A binder for this site on the PhoP regulatory network protein YrbL, from Vibrio, has to deal with two kinds of chemistry at once. The site offers aromatic and aliphatic side chains, many of them on loops, mixed with several arginines, a lysine and a glutamate. The problem is to cover the greasy surface without leaving the charged and polar groups stripped of water and short of partners.

The target sequence is: MIDLSKAKLIGQGSERQCFQHPEKPDRCIKIRYNKKRRVDESIREYRYAKKYLIGKELPVALPLSWVETSKGPGLECELVLDKNGEIADTLLATLNKENSVDLNKLKEAAWAFRDKLLSIPVSVTDMRLQNICIRENRSGGYELILIDGIGFANFIKVGKLFPSYTYRQTAERIDRAFKHILFAQNA

The starting design, a helical minibinder of 63 residues, is: MSQLEELKKEFKSTMKKLSKKKRKQVIKAFKKGVKEAKKEGEKLDEGLELLLELVNIEEAKNQ

Predicted structure:
Amino acid sequence: MIDLSKAKLIGQGSERQCFQHPEKPDRCIKIRYNKKRRVDESIREYRYAKKYLIGKELPVALPLSWVETSKGPGLECELVLDKNGEIADTLLATLNKENSVDLNKLKEAAWAFRDKLLSIPVSVTDMRLQNICIRENRSGGYELILIDGIGFANFIKVGKLFPSYTYRQTAERIDRAFKHILFAQNA
Amino acid sequence: MSQLEELKKEFKSTMKKLSKKKRKQVIKAFKKGVKEAKKEGEKLDEGLELLLELVNIEEAKNQ
């Protein structure tokens, strides 16, 4: 049983808290604290990742296993660290800082991220910039990594039978969330 | 070909591969899921609206 009493709280959403794993700095544990919604995000994410994403090189911080913790059952996931070993910032937080990014490099990274997610295609339920981390890669460009919001809608599994629906939905959601990055002009 | 036209083509191909019994099961499950989504106030996107239309047409063919 993992003790979270002294673990670093990385973030909190409407349904889950995210703690850095106390012994594995490149892991986090997501704990559901709000059960108002019928669908458990963690169950959806885990089942989807296990069935469709394992063994593939995708820009997704994968849910890995269920663990027992001092705060109840939690979902252990990959945690995105930057080149210095610090927890990578979200894209939203980074864009809120003045002069924080090279816009051309960001545009390249966004197109690469889009292409990789569509290669499966990966089904997304929540494509917002706060669910994406950014870090520098070895070549000096950027890498974008989705950290939440994967899976099919629980009540309709149309992506299972109709991959082109998933392709269209994921492309539309990325293009909407990234419109000022993907389609920006550098004038 | 538009992404909606690709979806329409994929639907027809997929349904042809299924047995008559399996097609009826898929149609029923899809319509049940749409009903539940509307009860919870969820909006159907354009692709799901097209799929619902196609499901209704397919259901009429199988009667």

All structures and binding effects here are model predictions, and experiments might show something different.

At the start, binder helix 1 lies along the target's Phe162, Ser164, Tyr165 and Arg168. Helix 2 meets the target's Phe155, Val158 and Leu161, and the following loop reaches Phe155 and Tyr165. Helix 3 adds hydrophobic packing and a salt bridge from its Glu46 to Arg168. Residues numbered above 63 always belong to the target, as do Arg38 and Val39. Every swap is on the binder, and each mutant is compared with the parent, meaning the best design so far.

The mutant with aspartate 45 to leucine, in the loop before helix 3, is predicted to bind the target far worse. In the parent, Asp45 rests against the target's Tyr165 and hydrogen bonds to it. Leucine is similar in shape but cannot make that bond, which may be the cost. The mutant cannot be placed reliably on the target, so its contacts offer no check.

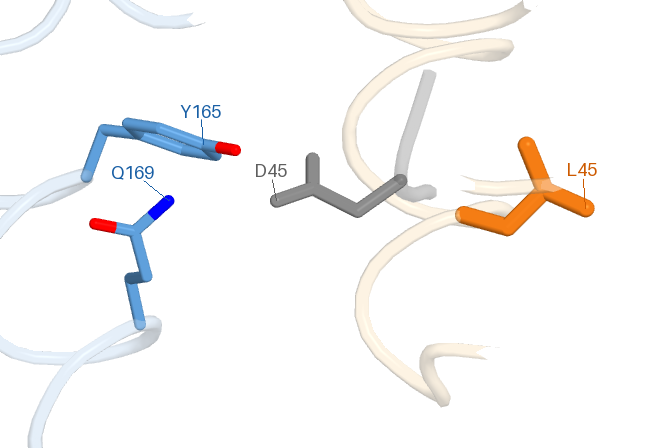
Aspartate 45 to leucine, with the old side chain in gray, the new one in orange and the target's Tyr165 and Gln169 in blue. These views use one predicted model apiece and draw its polar contacts as dashes; the text counts only contacts that most of the models share.

With glutamine 3 to lysine in helix 1 and glycine 33 to valine in helix 2, predicted affinity decreases relative to the parent. Gln3 lies against the target's Arg168, whereas Lys3 turns to Tyr167, perhaps avoiding a like charge. Val33 presses on Phe155 where glycine only grazes the target loop, and may crowd it. Either swap could be responsible, and neither is kept.

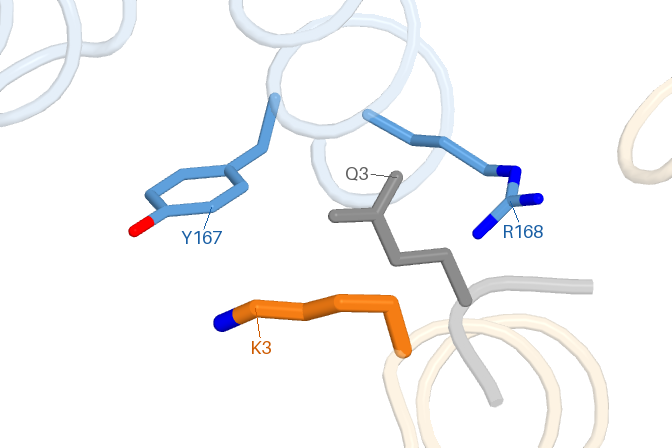
Glutamine 3 to lysine, beside the target's Tyr167 and Arg168.

After a swap of glutamate 42 to leucine in the loop, modelled affinity stays about where it was. Glu42 leans on the target's Phe155, while leucine finds no lasting partner despite being greasier. That contact seems to be worth little in this design, and the parent stays.

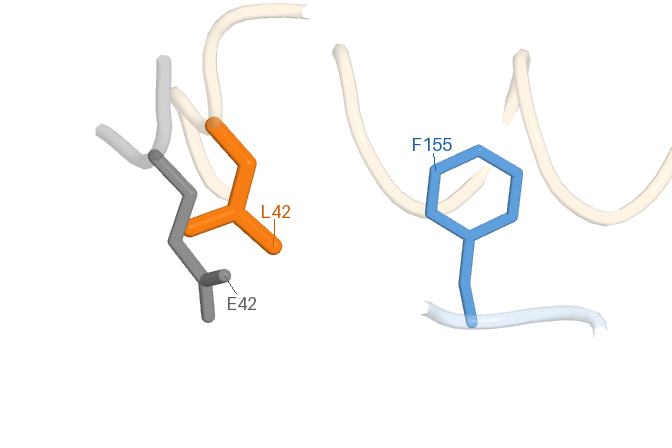
Glutamate 42 to leucine, with the target's Phe155.

As far as predicted binding goes, leucine 48 to alanine in helix 3 is beneficial. Leu48 contacts the target's Ile156, Val158 and Tyr165, whereas Ala48 sits against Phe155 and Tyr165. Around it the interface rearranges: binder Glu36 gains a salt bridge to Lys157 and binder Leu44 reaches Phe155. Against that, Phe30 lets go of Val158, Leu51 leaves Phe162, and binder Lys39 comes near the like charge of target Arg38. The smaller side chain probably lets the binder settle differently against the target loop. This mutant becomes the parent.

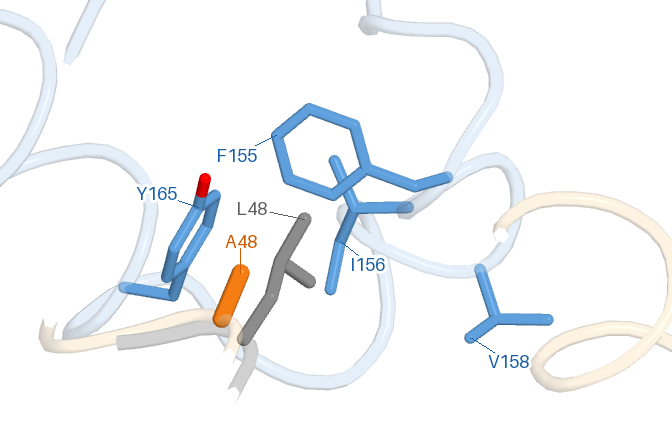
Leucine 48 to alanine, among the target's Phe155, Ile156, Val158 and Tyr165.

The mutant carrying glycine 33 to glutamine and glutamate 40 to asparagine, both in helix 2, is expected to bind worse. In the new parent, Gly33 makes a backbone-to-backbone hydrogen bond with the target's Phe155, and Glu40 hydrogen bonds to Asn154. Gln33 merely brushes that loop, Asn40 has no steady partner, and the Glu36 salt bridge goes too. Glycine may allow a close approach that a side chain obstructs, though the two swaps cannot be separated.

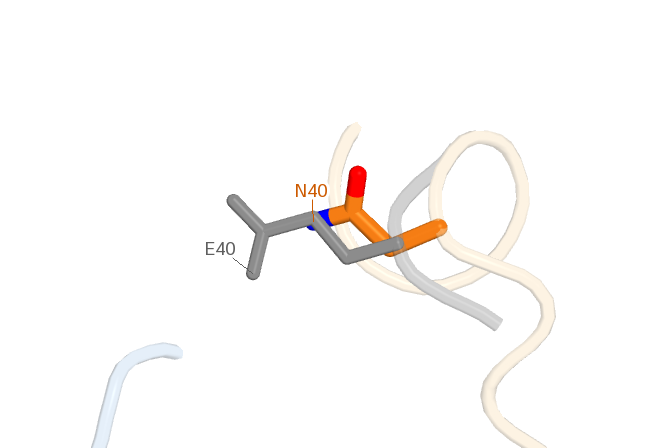
Glutamate 40 to asparagine, with the old binder laid onto the new pose and no target residue near enough to draw.

When helix 2 takes glutamate 36 to tyrosine and glutamate 40 to leucine, computed affinity falls below the parent's. Tyr36 trades the salt bridge with the target's Lys157 for packing against Asn154, and Leu40 only skims Asn154, to which glutamate hydrogen bonds. This polar edge of the site appears to prefer polar partners, and both glutamates stay.

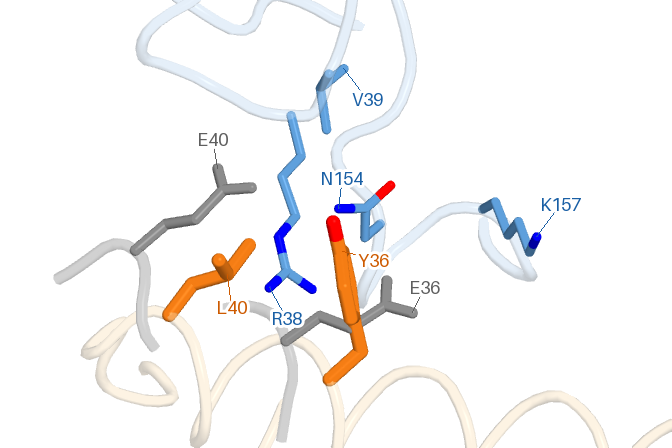
Glutamate 36 to tyrosine and glutamate 40 to leucine, with the target's Arg38, Val39, Asn154 and Lys157.

For glutamine 3 to aspartate together with glutamate 6 to isoleucine, both in helix 1, predicted affinity improves over the parent. Asp3 lies against the target's Arg168 as glutamine does, and Ile6 just reaches Ser164 where Glu6 has no consistent contact. So little changes that the contacts do not explain the gain. A carboxylate near arginine is plausibly helpful, and would fit the earlier loss with lysine here, but neither mutant isolates position 3. Both swaps pass into the parent.

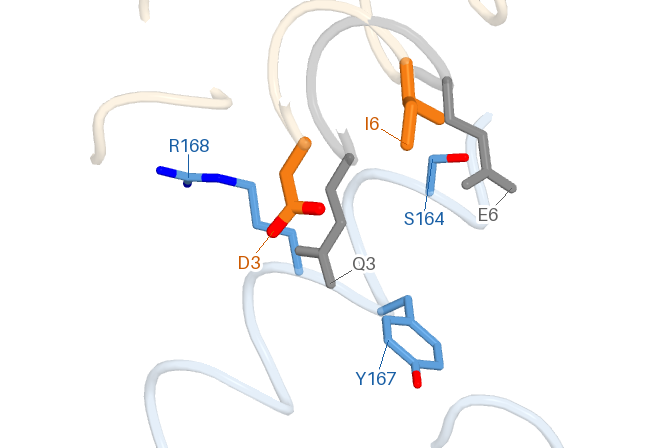
Glutamine 3 to aspartate and glutamate 6 to isoleucine, with the target's Ser164, Tyr167 and Arg168.

Pairing leucine 4 to phenylalanine in helix 1 with glutamate 42 to arginine in the loop is detrimental to modelled binding. Phe4 keeps leucine's contact with the target's Arg168. Glu42 by now hydrogen bonds to Asn154, and Arg42 gives that up for a glancing touch on Phe155. Having acquired this polar role, position 42 may be less forgiving than when it accepted leucine, although the bulkier Phe4 could also contribute. The parent is unchanged.

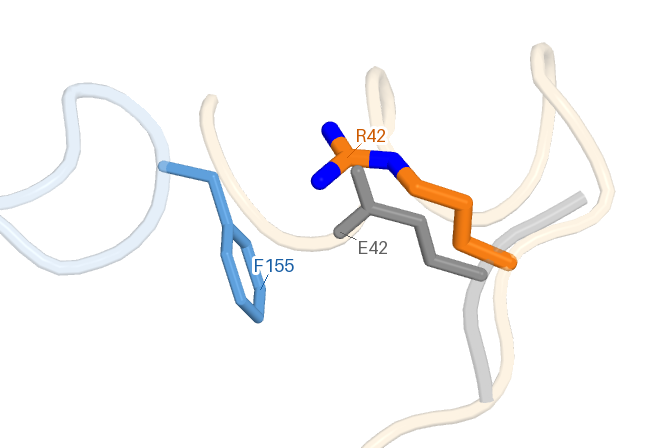
Glutamate 42 to arginine near the target's Phe155, with the old binder laid onto the new pose.

The mutant with leucine 7 to isoleucine in helix 1 and leucine 44 to tryptophan in the loop is predicted to bind better. Ile7 keeps the contacts with the target's Ser164 and Tyr165 and adds Arg168. Trp44 meets Phe155 as leucine does, but offers a broad aromatic face. Elsewhere, binder Val26 reaches Phe162, Glu36 settles against Asn154 and Glu42 gains a hydrogen bond to that residue's backbone, while Ala48 loses Tyr165. The pair seems to improve the fit along both the target's helix and its loop, and both swaps are carried forward.

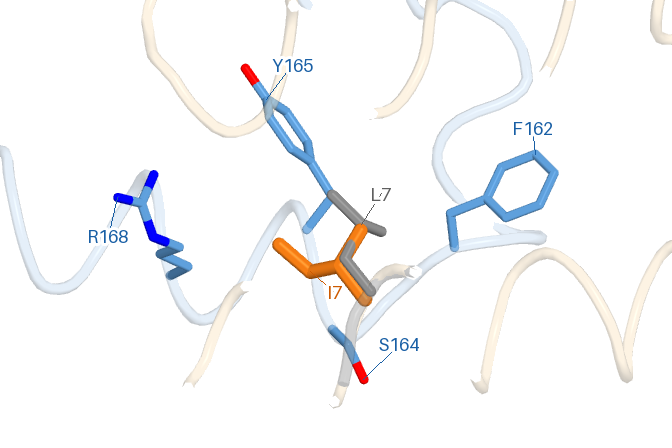
Leucine 7 to isoleucine, with the target's Phe162, Ser164, Tyr165 and Arg168.

With glutamate 36 to aspartate in helix 2 and glutamate 42 to lysine in the loop, predicted affinity drops far below the parent's. Asp36 keeps its charge but loses the target's Lys157 and Asn154, only brushing target Arg38, which suggests that reach matters. Lys42 loses all of glutamate's packing and hydrogen bonding at Ala153 and Asn154. Binder Glu40 shifts from its packing on Arg38 to a bond with Asn154, evidently without making up the difference.

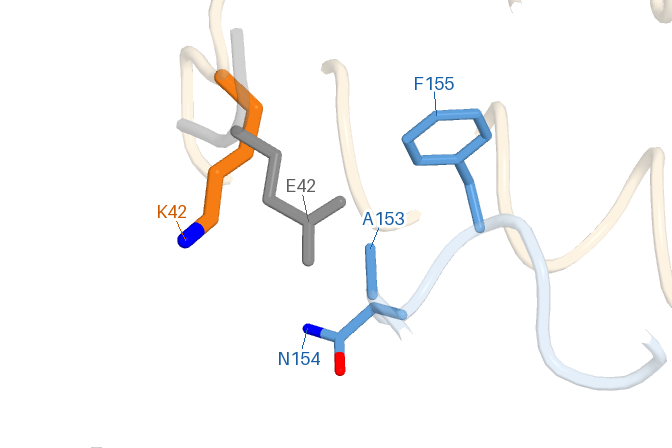
Glutamate 42 to lysine, with the target's Ala153, Asn154 and Phe155.

After phenylalanine 30 to tyrosine and lysine 39 to asparagine, both in helix 2, computed affinity is greatly diminished. Phe30 nests among the target's Phe155, Ile156, Val158 and Phe162, while Tyr30 holds only Phe155 and Ile156. A hydroxyl is probably hard to accommodate in so greasy a place. Asn39 removes a like charge near target Arg38, but binder Glu40 also stops packing on that arginine, so this swap cannot be assumed harmless. Neither is kept.

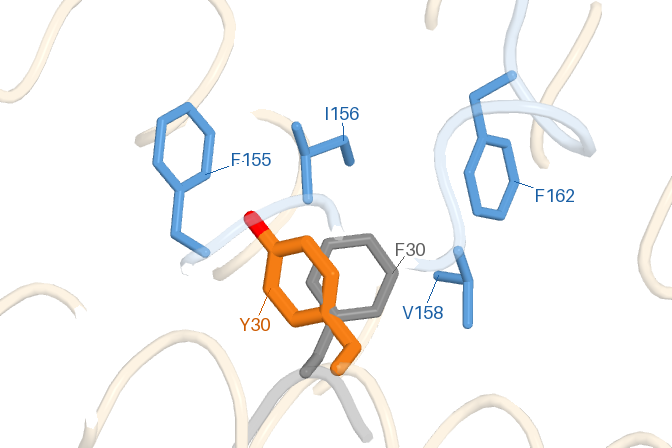
Phenylalanine 30 to tyrosine, among the target's Phe155, Ile156, Val158 and Phe162.

In terms of expected binding, alanine 29 to phenylalanine in helix 2 is detrimental. Alanine scarcely reaches the target's Val158, and the new ring does pack against it, yet binder Glu40 loses its packing on target Arg38. The added bulk may nudge the helix, buying a local contact at the expense of the fit farther along.

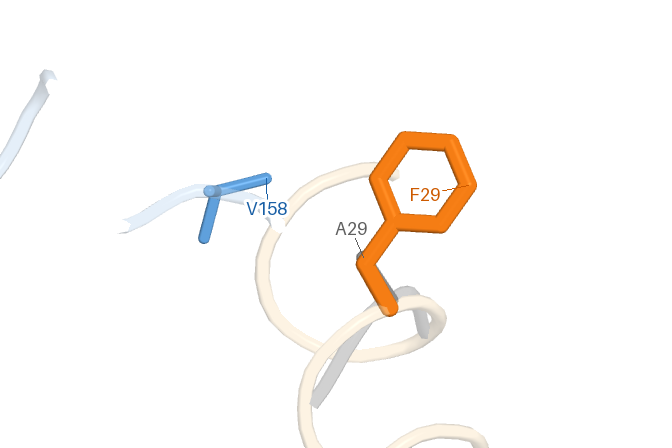
Alanine 29 to phenylalanine, beside the target's Val158.

The mutant combining leucine 4 to arginine in helix 1 and glutamate 42 to glutamine in the loop is modelled as binding far worse. Leu4 rests on the target's Arg168, but Arg4 holds nothing steadily, as one might expect of like charges. Gln42 is nearly glutamate's size, yet loses the hydrogen bonds to Asn154 and only skirts it and Ala153. Binder Val26, Phe30 and Glu36 also shed packing, although Thr14 gains a bond to the backbone of Leu161. Both swaps make the binder more positive, which probably suits this basic site poorly.

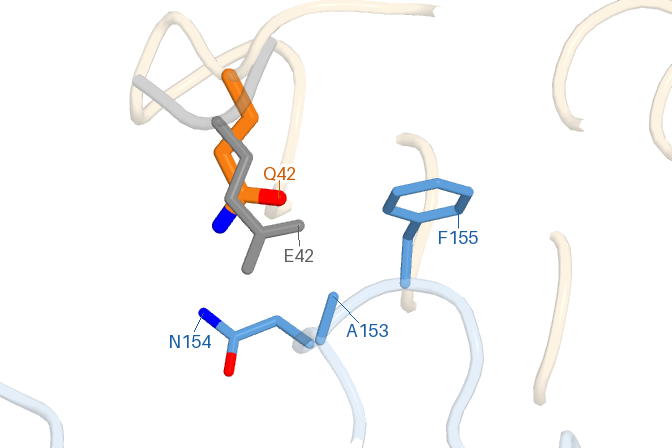
Glutamate 42 to glutamine, with the target's Ala153, Asn154 and Phe155.

With alanine 48 to isoleucine in helix 3, predicted affinity decreases sharply relative to the parent. Ile48 keeps alanine's contact with the target's Phe155 and adds Ile156 and Tyr165, while binder Glu40 no longer packs against target Arg38. Leucine also fares worse than alanine here, so a large side chain may act as a wedge, touching more of the target locally while disturbing the rest of the interface. Alanine stays.

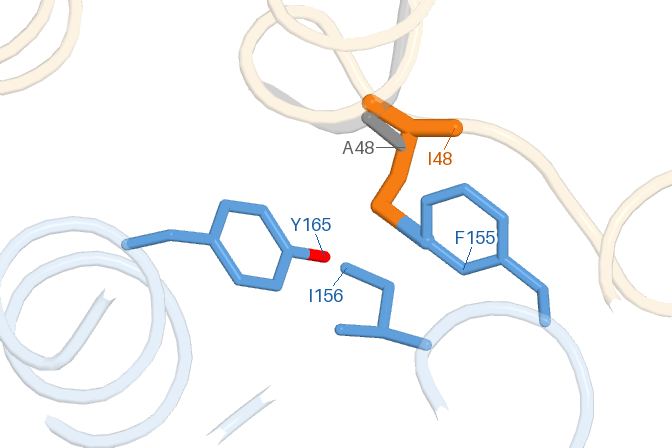
Alanine 48 to isoleucine, with the target's Phe155, Ile156 and Tyr165.

For glutamate 10 to phenylalanine in helix 1 with alanine 48 to proline in helix 3, modelled affinity is much diminished. In the parent, Glu10 lies along the target's Phe162, Pro163 and Ser164 and hydrogen bonds to the serine's side chain and backbone, while Ala48 touches Phe155. Phenylalanine cannot replace those bonds, and proline may distort helix 3. No trustworthy arrangement of the complex emerges, so both explanations remain conjecture.

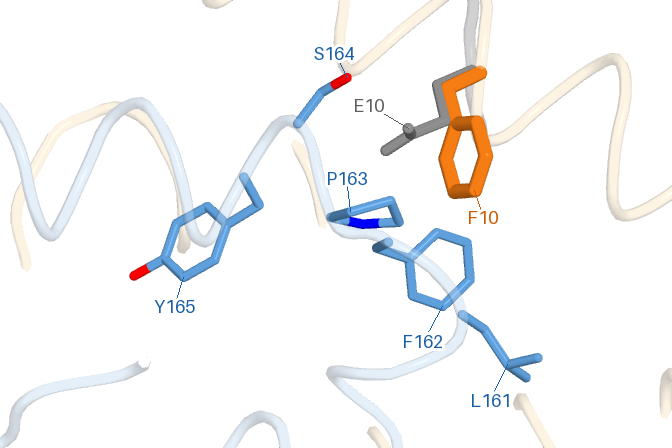
Glutamate 10 to phenylalanine, with the mutant laid onto the parent's pose beside the target's Leu161, Phe162, Pro163, Ser164 and Tyr165.

The best design overall carries glutamine 3 to aspartate, glutamate 6 to isoleucine, leucine 7 to isoleucine, leucine 44 to tryptophan and leucine 48 to alanine. It is predicted to bind far better than the starting design, and its interface is modelled with confidence.

Its sequence is: MSDLEIIKKEFKSTMKKLSKKKRKQVIKAFKKGVKEAKKEGEKWDEGAELLLELVNIEEAKNQ

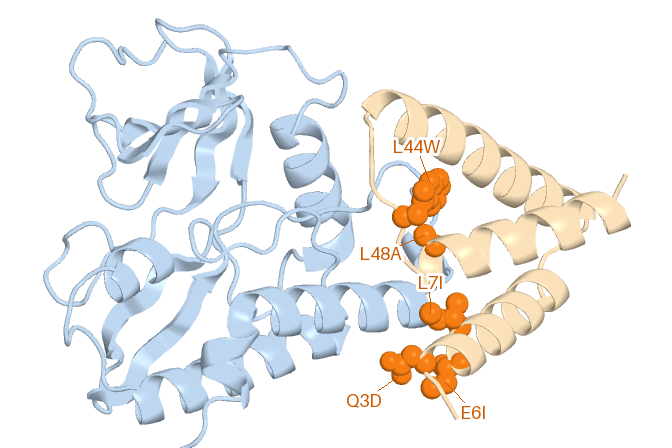
The whole final complex, with the target in pale blue, the binder in pale orange and the side chains that differ from the start as orange spheres.

What the predictions favor for this target is a closely fitted hydrophobic centre with an acidic rim. In the centre, binder Phe30 sits among the target's Phe155, Ile156, Val158 and Phe162, with Trp44 against Phe155 and Ile7 against Tyr165, although those two swaps are supported only as a pair. Small residues matter too: single swaps favor alanine over bulkier side chains at binder positions 48 and 29, and paired swaps suggest keeping glycine at 33.

At the rim, the predictions favor carboxylates that can reach their target partners: Glu10 to Ser164, Glu36 to Lys157, Glu40 to the backbone of Arg38, Glu42 to Asn154 and Asp45 to Tyr165. Around the target's Arg168, the best design places Asp3, Leu4 and Glu46. Much of this evidence comes from paired swaps, so the pattern is firmer than any one assignment. It argues against adding positive charge at the rim, replacing hydrogen-bonding acids with greasy residues, putting a hydroxyl into the hydrophobic centre, or enlarging a small side chain merely to touch more of the target.